User: My target is a cupin from Capnocytophaga, and my binder is a nanobody.

Target: MMTASMLKDVTYKDDKPNVEVILETEFTKEVRIAFKEGQIMKRHKAPRAIVVQVLEGKINFEVGETIYQLNKGDFITLKATIVHELKALENSVVRLSLSKYETQEIEKSKK

Starting nanobody: EVQLVESGGGLVQPGGSLRLSCAASGFDVDLYDMSWVRQAPGKGLEWVSYIRWLTGEKNYADSVKGRFTISRDNSKNTLYLQMNSLRAEDTASYYCARINSNTGRAEVWGQGTLVTVSS

Computed backbone of the complex, before any changes:
């Protein structure tokens, strides 16, 4: 059994969002992304499907030409490899939850 | 079993190019920070390059910046090091490594591939 906190001992970087793996198990990587107001997590794509949740602050989440404004408590989910960008509209703490083994079930079921 | 296997080393003249490969098995290369490290004959380990798993951010030692490029191909589960404008001082055994998310230290190593830059 392991415990961890996204909101305890949060640290920020001056030049870019602070990205840290807070908890890793055999099935999940739980990532904290800490933003100062105005910081951008530039266009990127995750290797697996993700759920992104704003724990504090406010985020513009850009996918293609669409911007989703996420407030505290809001979630967004993306399939793997979808290019996205995050911009913090105020100091923010974001949880990114990634399942490590999502594709294994698909491979097994396609026999 | 978690395994890394390097290949692509060899003898090359100064100014030449080589592409090193690091085939991974037992884990997905795009889920871990990955690094290239080298060891010149009779010397200690020198960090060369690093790619972050989530953002794809790439970093290089000053000695190779502008000449070497780290990349990965997730469909082949393989890490690469493109080495251009090679110099005699690049002669080393080159290792790929998987970086532990918690400690920031290399936790899985390959056995290395030798690069010799000589006329």

What is the site like?

Reply: The target's strands present nonpolar Val19, Val21, Val31, Met41, Leu96 and Leu98 alongside charged Glu24 and Lys29. A neighboring loop carries His44, Pro47 and Arg48. Numbering is sequential along each chain, with no antibody scheme. All structures and outcomes here are model predictions, untested by experiment.

User: Binder Leu31 contacts target Lys29, Pro47, Arg48 and Leu98; Leu54 rests on target Met41; Ser101 touches target Val21 and hydrogen-bonds to Glu24 and Lys29. Does p.Leu31Ala+p.Leu54Ile+p.Ser101Thr cost us binding?

Reply: Yes, predicted binding falls sharply against the starting design, our first parent. No reliable pose emerges. Lost nonpolar packing may contribute, but the mutations cannot be separated.

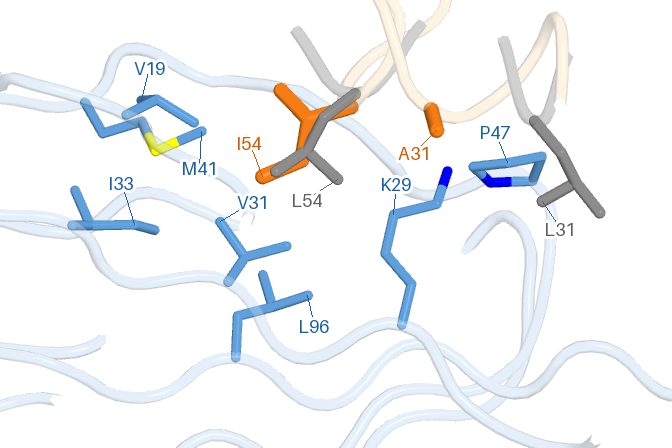
Binder p.Leu54Ile and p.Leu31Ala near target Lys29, Met41 and Pro47, with old side chains gray, new ones orange and target residues blue. Only one of the repeated predictions is pictured each time, with dashes for its possible hydrogen bonds; a bond that most other predictions lack is treated as absent in the text.

User: Trp53 in CDR2 lies against target Val21, Lys29, Val31, Pro47 and Leu98. My colleague thinks p.Trp53Gln binds more poorly. Is that true?

Reply: Yes, the prediction agrees, and the pose becomes uncertain. A polar amide probably covers this mostly nonpolar patch less well than an aromatic ring.

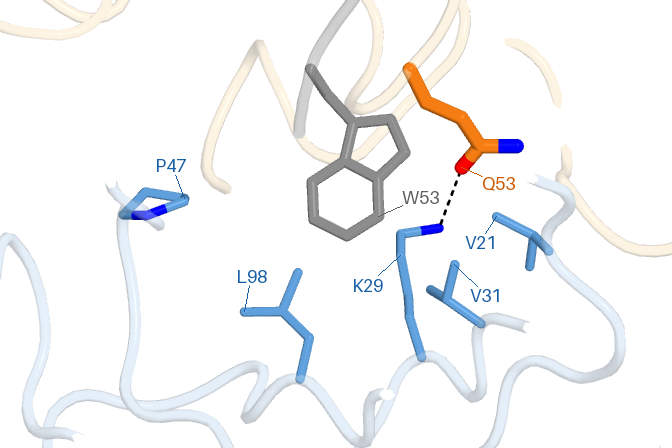
p.Trp53Gln with target Val21, Val31 and Leu98.

User: Leu31 packs against target Leu98, and Ser101 bonds to target Glu24. Statement: p.Leu31Glu+p.Ser101Phe would impair recognition. True?

Reply: True, modelled recognition suffers badly, with no dependable pose. Placing charge against nonpolar surface could be costly, as could losing serine's hydroxyl.

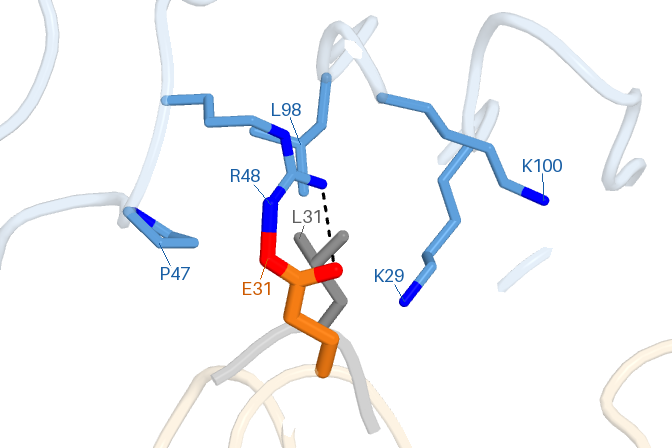
p.Leu31Glu near target Lys29, Arg48 and Leu98.

User: Asp28 forms a salt bridge with target Arg48, Asp30 touches target Pro47, and Leu54 meets target Met41. Any benefit from p.Asp28Thr+p.Asp30Ser+p.Leu54Lys?

Reply: None; it is a large predicted liability. The binder cannot be placed confidently. Threonine cannot keep the salt bridge, and lysine brings charge to a greasy spot, so either may matter.

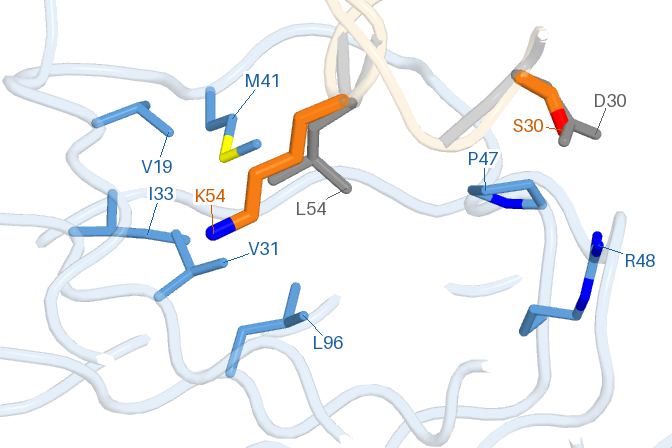
p.Leu54Lys and p.Asp30Ser overlaid on the parent's pose, near target Met41, Pro47 and Arg48.

User: Does p.Leu54Asn alone, at that Met41 contact, cost anything?

Reply: Yes, much of the predicted binding is lost, along with a clear pose. Asparagine is near leucine in size, which points to polarity as the problem.

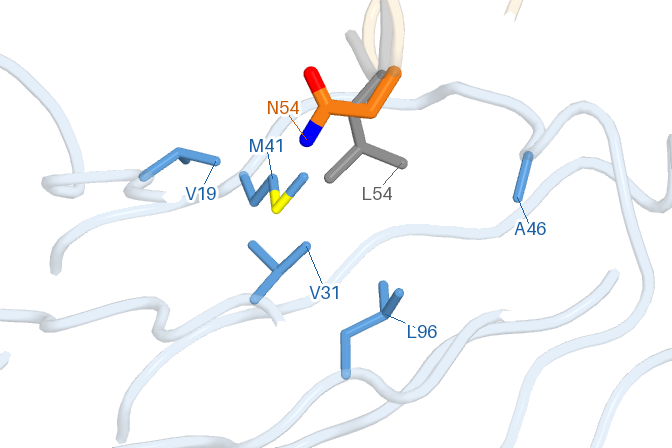
p.Leu54Asn overlaid on the parent's pose, near target Met41 and Leu96.

User: Leu31 in CDR1 sits against target Pro47, Arg48 and Leu98. Does p.Leu31Phe bind more poorly, as my colleague suspects?

Reply: Yes, it is predicted to be weaker, and its placement is unclear. Phenylalanine is also nonpolar, so its size or shape probably fits badly.

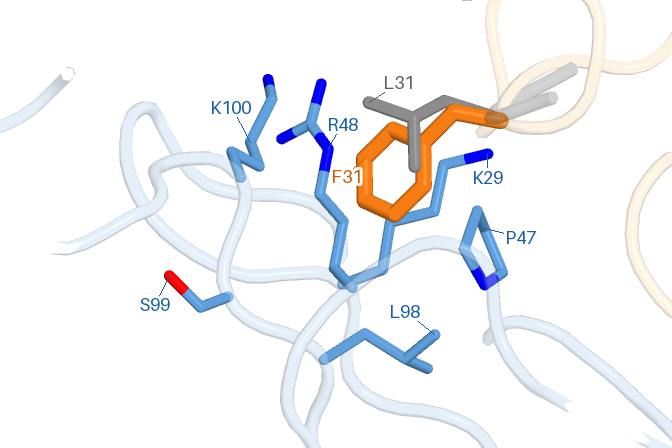
p.Leu31Phe near target Pro47, Arg48 and Leu98.

User: Asp30 touches target Pro47; Ser101 in CDR3 contacts target Val21, Glu24 and Lys29. Statement: p.Asp30Val+p.Ser101Tyr would impair recognition. True?

Reply: Not true; predicted recognition improves, making this the new parent. Val30 packs against Pro47 and Tyr101 against Val21, without serine's hydrogen bonds. Binder Thr55 reaches target His44, and framework Asn74 hydrogen-bonds to target Arg48 and Glu102. Binder Leu31 loses target Pro47 and Arg48, and Glu57 its salt bridge to target Lys16. Better nonpolar packing may outweigh these losses, though neither mutation is isolated.

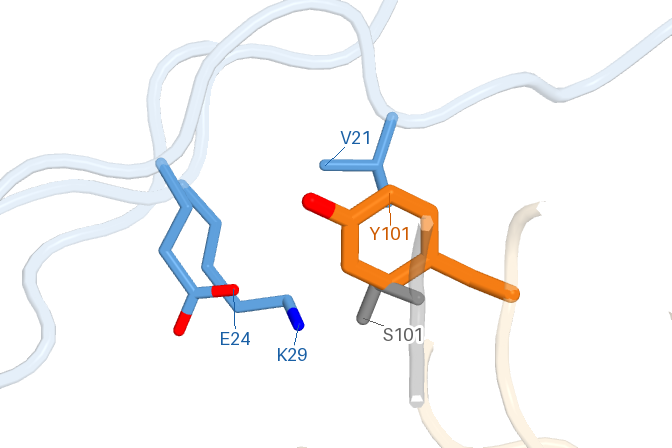
p.Ser101Tyr with target Val21, Glu24 and Lys29.

User: Arg52 lies near target Lys16, Glu57 has no steady partner, and Tyr101 touches target Val21. Any benefit from p.Arg52Asp+p.Glu57Phe+p.Tyr101His?

Reply: Yes, a predicted benefit, and this becomes the parent. Asp52 makes no lasting contact but may relieve repulsion. Phe57 packs against target Lys42 and His44, while His101 touches target Val19 and hydrogen-bonds to its backbone. Binder Tyr32 now packs against target Glu24, and Asn102 meets target Glu20 and the Val21 backbone. Any of these could contribute.

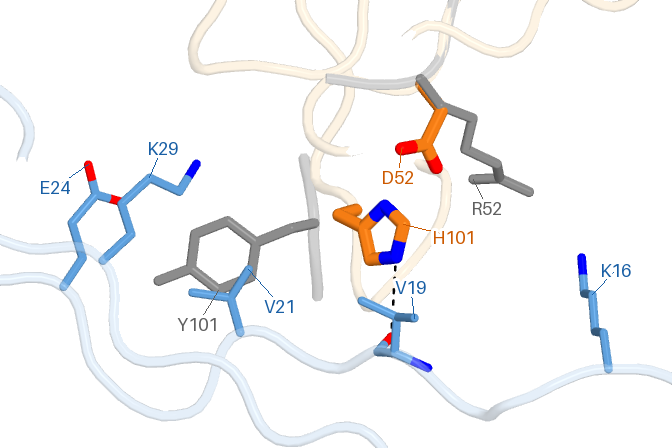
p.Tyr101His and p.Arg52Asp near target Lys16, Val19 and Val21.

User: Leu31 now contacts target Lys29, Arg48 and Lys100, Trp53 covers its nonpolar patch, and Leu54 touches target Met41 and Leu96. Does p.Leu31Pro+p.Trp53Asp+p.Leu54Pro cost us?

Reply: Yes, heavily in the prediction, with no credible pose. Prolines may distort both loops, and aspartate would bring charge onto the patch.

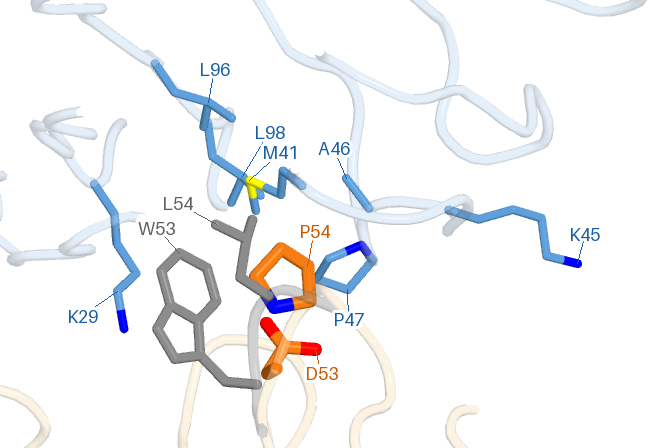
p.Leu54Pro and p.Trp53Asp overlaid on the parent's pose, near target Met41, Leu96 and Leu98.

User: Leu31 and Trp53 both meet target Lys29, and Thr55 touches target His44. Is my colleague right that p.Leu31Asn+p.Trp53Glu+p.Thr55Gln binds more poorly?

Reply: Yes, it is predicted to be far weaker, and the pose is unresolved. Replacing two hydrophobic side chains with polar ones is a plausible cause.

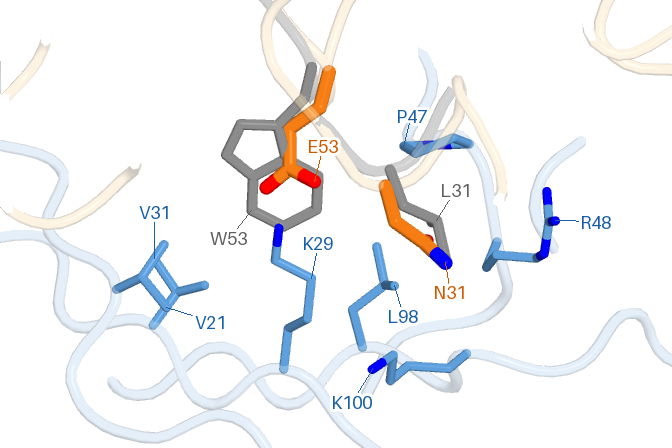
p.Trp53Glu and p.Leu31Asn overlaid on the parent's pose, near target Lys29, Val31 and Leu98.

User: Leu54 contacts target Met41 and Leu96; Asn102 contacts target Glu20 and Val21. Statement: p.Leu54Pro+p.Asn102Asp would impair recognition. True?

Reply: True, severely so in the model, which finds no settled pose. Proline gives up leucine's reach, and aspartate may repel Glu20.

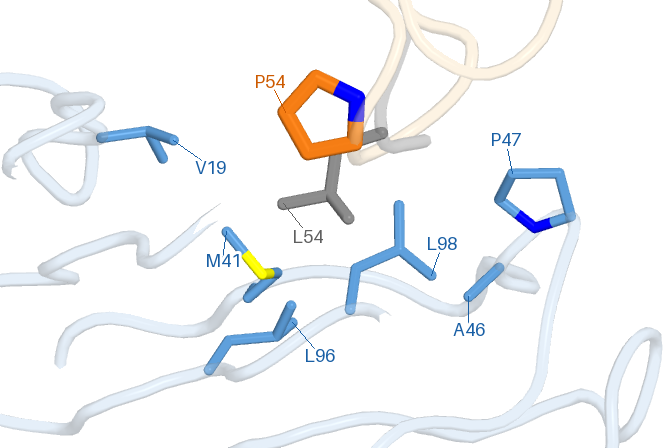
p.Leu54Pro near target Met41 and Leu96.

User: Tyr32 packs against and hydrogen-bonds to target Glu24, while Thr55 touches target His44. Any benefit from p.Tyr32Glu+p.Thr55Glu?

Reply: None; expected binding drops steeply. Glu32 forms a salt bridge with target Lys29 but sits near the like-charged Glu24, and Glu55 has no steady contact. Binder Leu31 gains target Leu98, while Trp53 loses target Val21 and Leu54 loses target Leu96. Repulsion and lost packing seem to outweigh the new bridge.

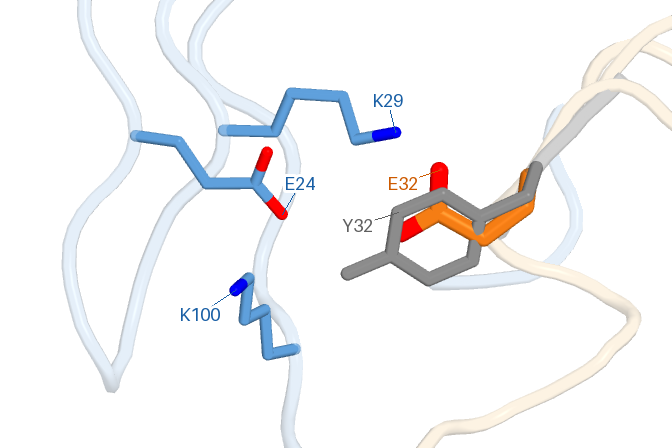
p.Tyr32Glu with target Glu24, Lys29 and Lys100.

User: Leu54 meets target Met41 and Leu96, Phe57 target Lys42 and His44, and His101 target Val19. Does p.Leu54Met+p.Phe57Trp+p.His101Phe cost anything?

Reply: Yes, a great deal of predicted binding. Met54 touches target Val19 and Met41, Trp57 only grazes target Lys42 and Arg43, and Phe101 moves to target Val21 without the backbone bond. Binder Tyr32 and Trp53 also lose packing. Hydrophobicity apparently cannot replace fit.

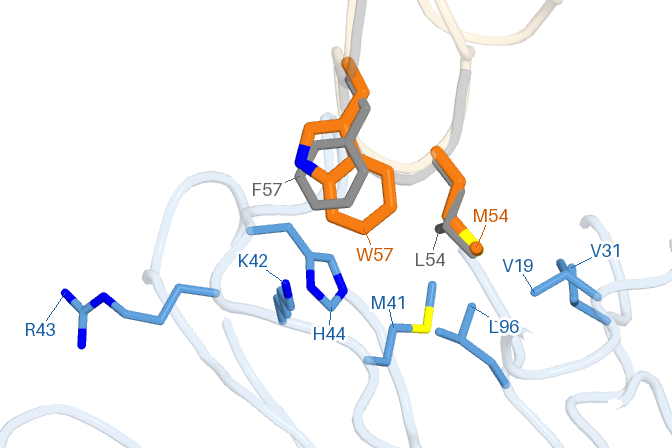
p.Leu54Met and p.Phe57Trp near target Met41, Lys42 and His44.

User: My colleague expects p.Leu54Lys alone, beside target Met41 and Leu96, to bind more poorly. Your opinion?

Reply: The prediction strongly agrees, and gives no trustworthy pose. As with asparagine, a polar group probably sits badly among these nonpolar neighbors.

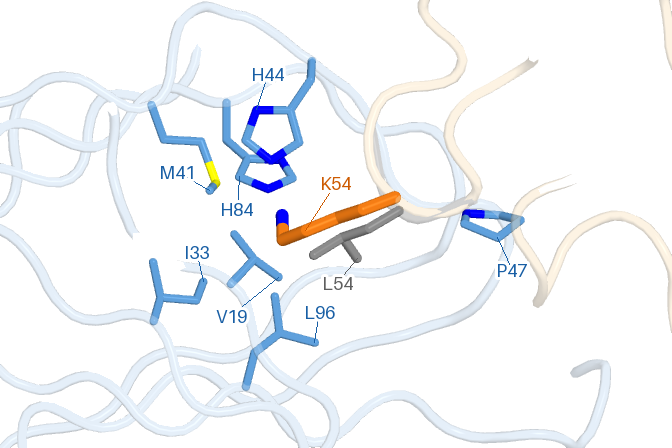
p.Leu54Lys near target Val19, Met41 and Leu96.

User: Leu31 bonds through its backbone to target Lys29; His101 and Asn102 bond to the target backbone at Val19 and Val21. Statement: p.Leu31Phe+p.His101Tyr+p.Asn102Tyr would impair recognition. True?

Reply: True, computed recognition is much worse, with no firm pose. Phe31 is unfavorable by itself in the starting design, and the tyrosines may disrupt CDR3's bonds.

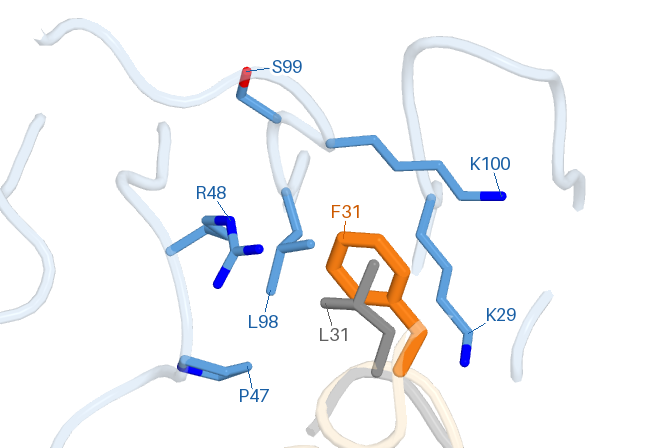
p.Leu31Phe near target Lys29, Leu98 and Lys100.

User: Leu54 rests on target Met41; Thr55 and Phe57 both touch target His44. Any benefit from p.Leu54His+p.Thr55Asp+p.Phe57His?

Reply: No, a major predicted loss, leaving the pose uncertain. Making CDR2 this polar probably weakens its packing.

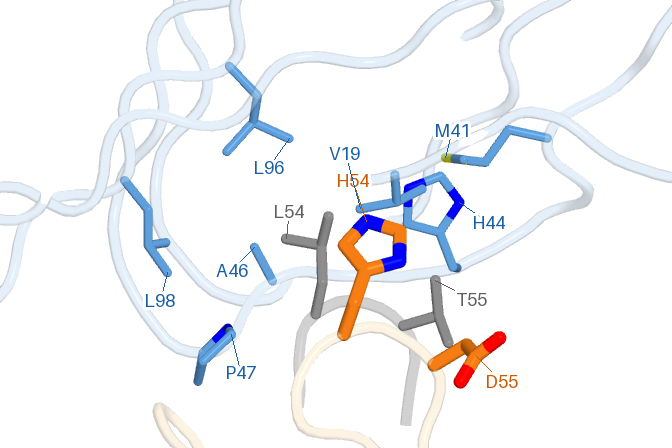
p.Leu54His and p.Thr55Asp near target Met41, His44 and Leu96.

User: Val30 touches target Pro47, Leu54 target Met41 and Leu96, and Phe57 target Lys42 and His44. Does p.Val30Pro+p.Leu54Gln+p.Phe57Leu cost us?

Reply: Yes, modelled binding falls a long way, without a convincing pose. Polar Gln54 is a likely culprit, though the others may contribute.

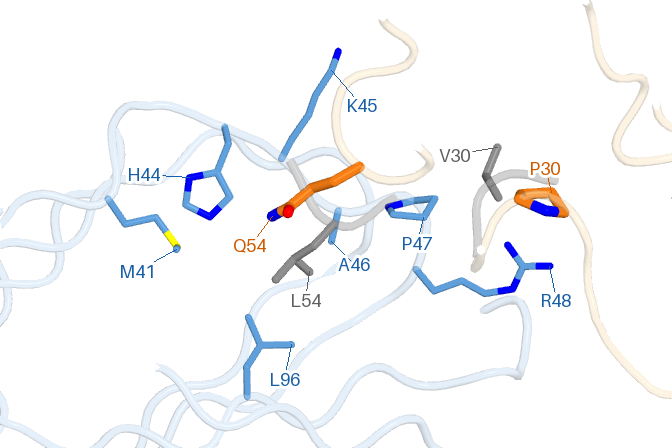
p.Leu54Gln and p.Val30Pro near target Met41, Pro47 and Leu96.

User: Trp53 covers target Val21, Lys29, Val31, Pro47 and Leu98. Does p.Trp53Phe bind more poorly, as my colleague thinks?

Reply: No, it is predicted to bind more strongly, and is carried forward. Phe53 keeps those partners except Pro47, and binder Leu31 gains target Leu98. The smaller ring may fit more neatly while retaining the nonpolar face that glutamine lacks.

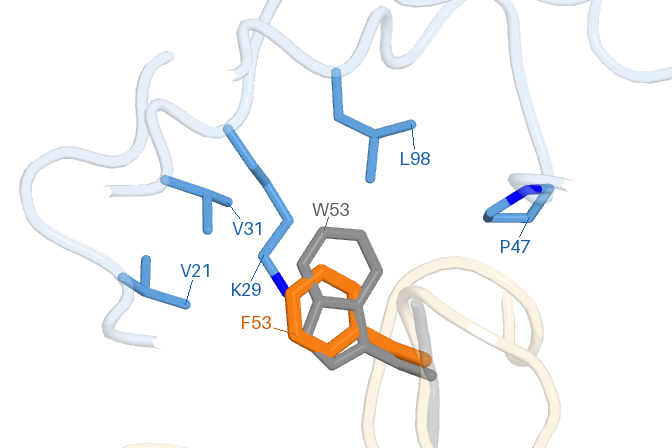
p.Trp53Phe with target Val21, Val31, Pro47 and Leu98.

User: Which design is best overall, and what does this target want?

Reply: That last variant, which carries p.Asp30Val+p.Arg52Asp+p.Trp53Phe+p.Glu57Phe+p.Ser101His. It has a confidently modelled interface and is predicted to bind far better than the start.

Final nanobody: EVQLVESGGGLVQPGGSLRLSCAASGFDVVLYDMSWVRQAPGKGLEWVSYIDFLTGFKNYADSVKGRFTISRDNSKNTLYLQMNSLRAEDTASYYCARINHNTGRAEVWGQGTLVTVSS

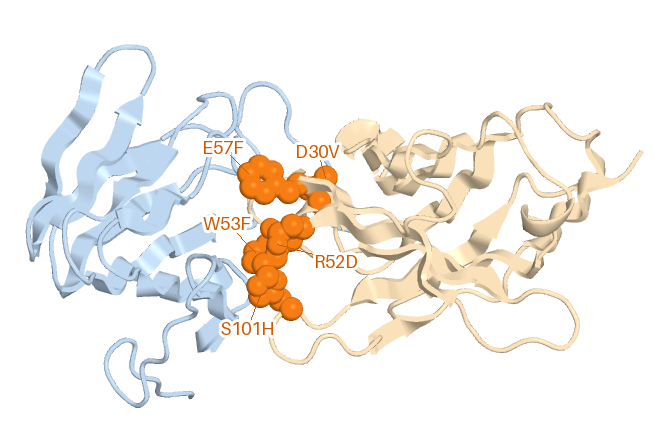
The final complex, with the target pale blue, the binder pale orange and side chains differing from the start as orange spheres.

The predictions favor a closely fitted nonpolar center: binder Phe53 over target Val21, Val31 and Leu98, Leu54 against target Met41 and Leu96, and Leu31 beside target Leu98. Single mutations support these positions most directly.

Around that center, with less certain individual credit, they favor nonpolar Val30 at target Pro47, Thr55 and aromatic Phe57 at target His44, and Tyr32 at target Glu24. Binder Asp28 and Asn74 offer polar partners to target Arg48, while His101 and Asn102 hydrogen-bond to the target's strand backbone.

They argue against polar or charged side chains at binder positions 53 and 54, a bulky ring at 31 and, more tentatively, prolines in these loops or acidic groups near target Glu20 and Glu24.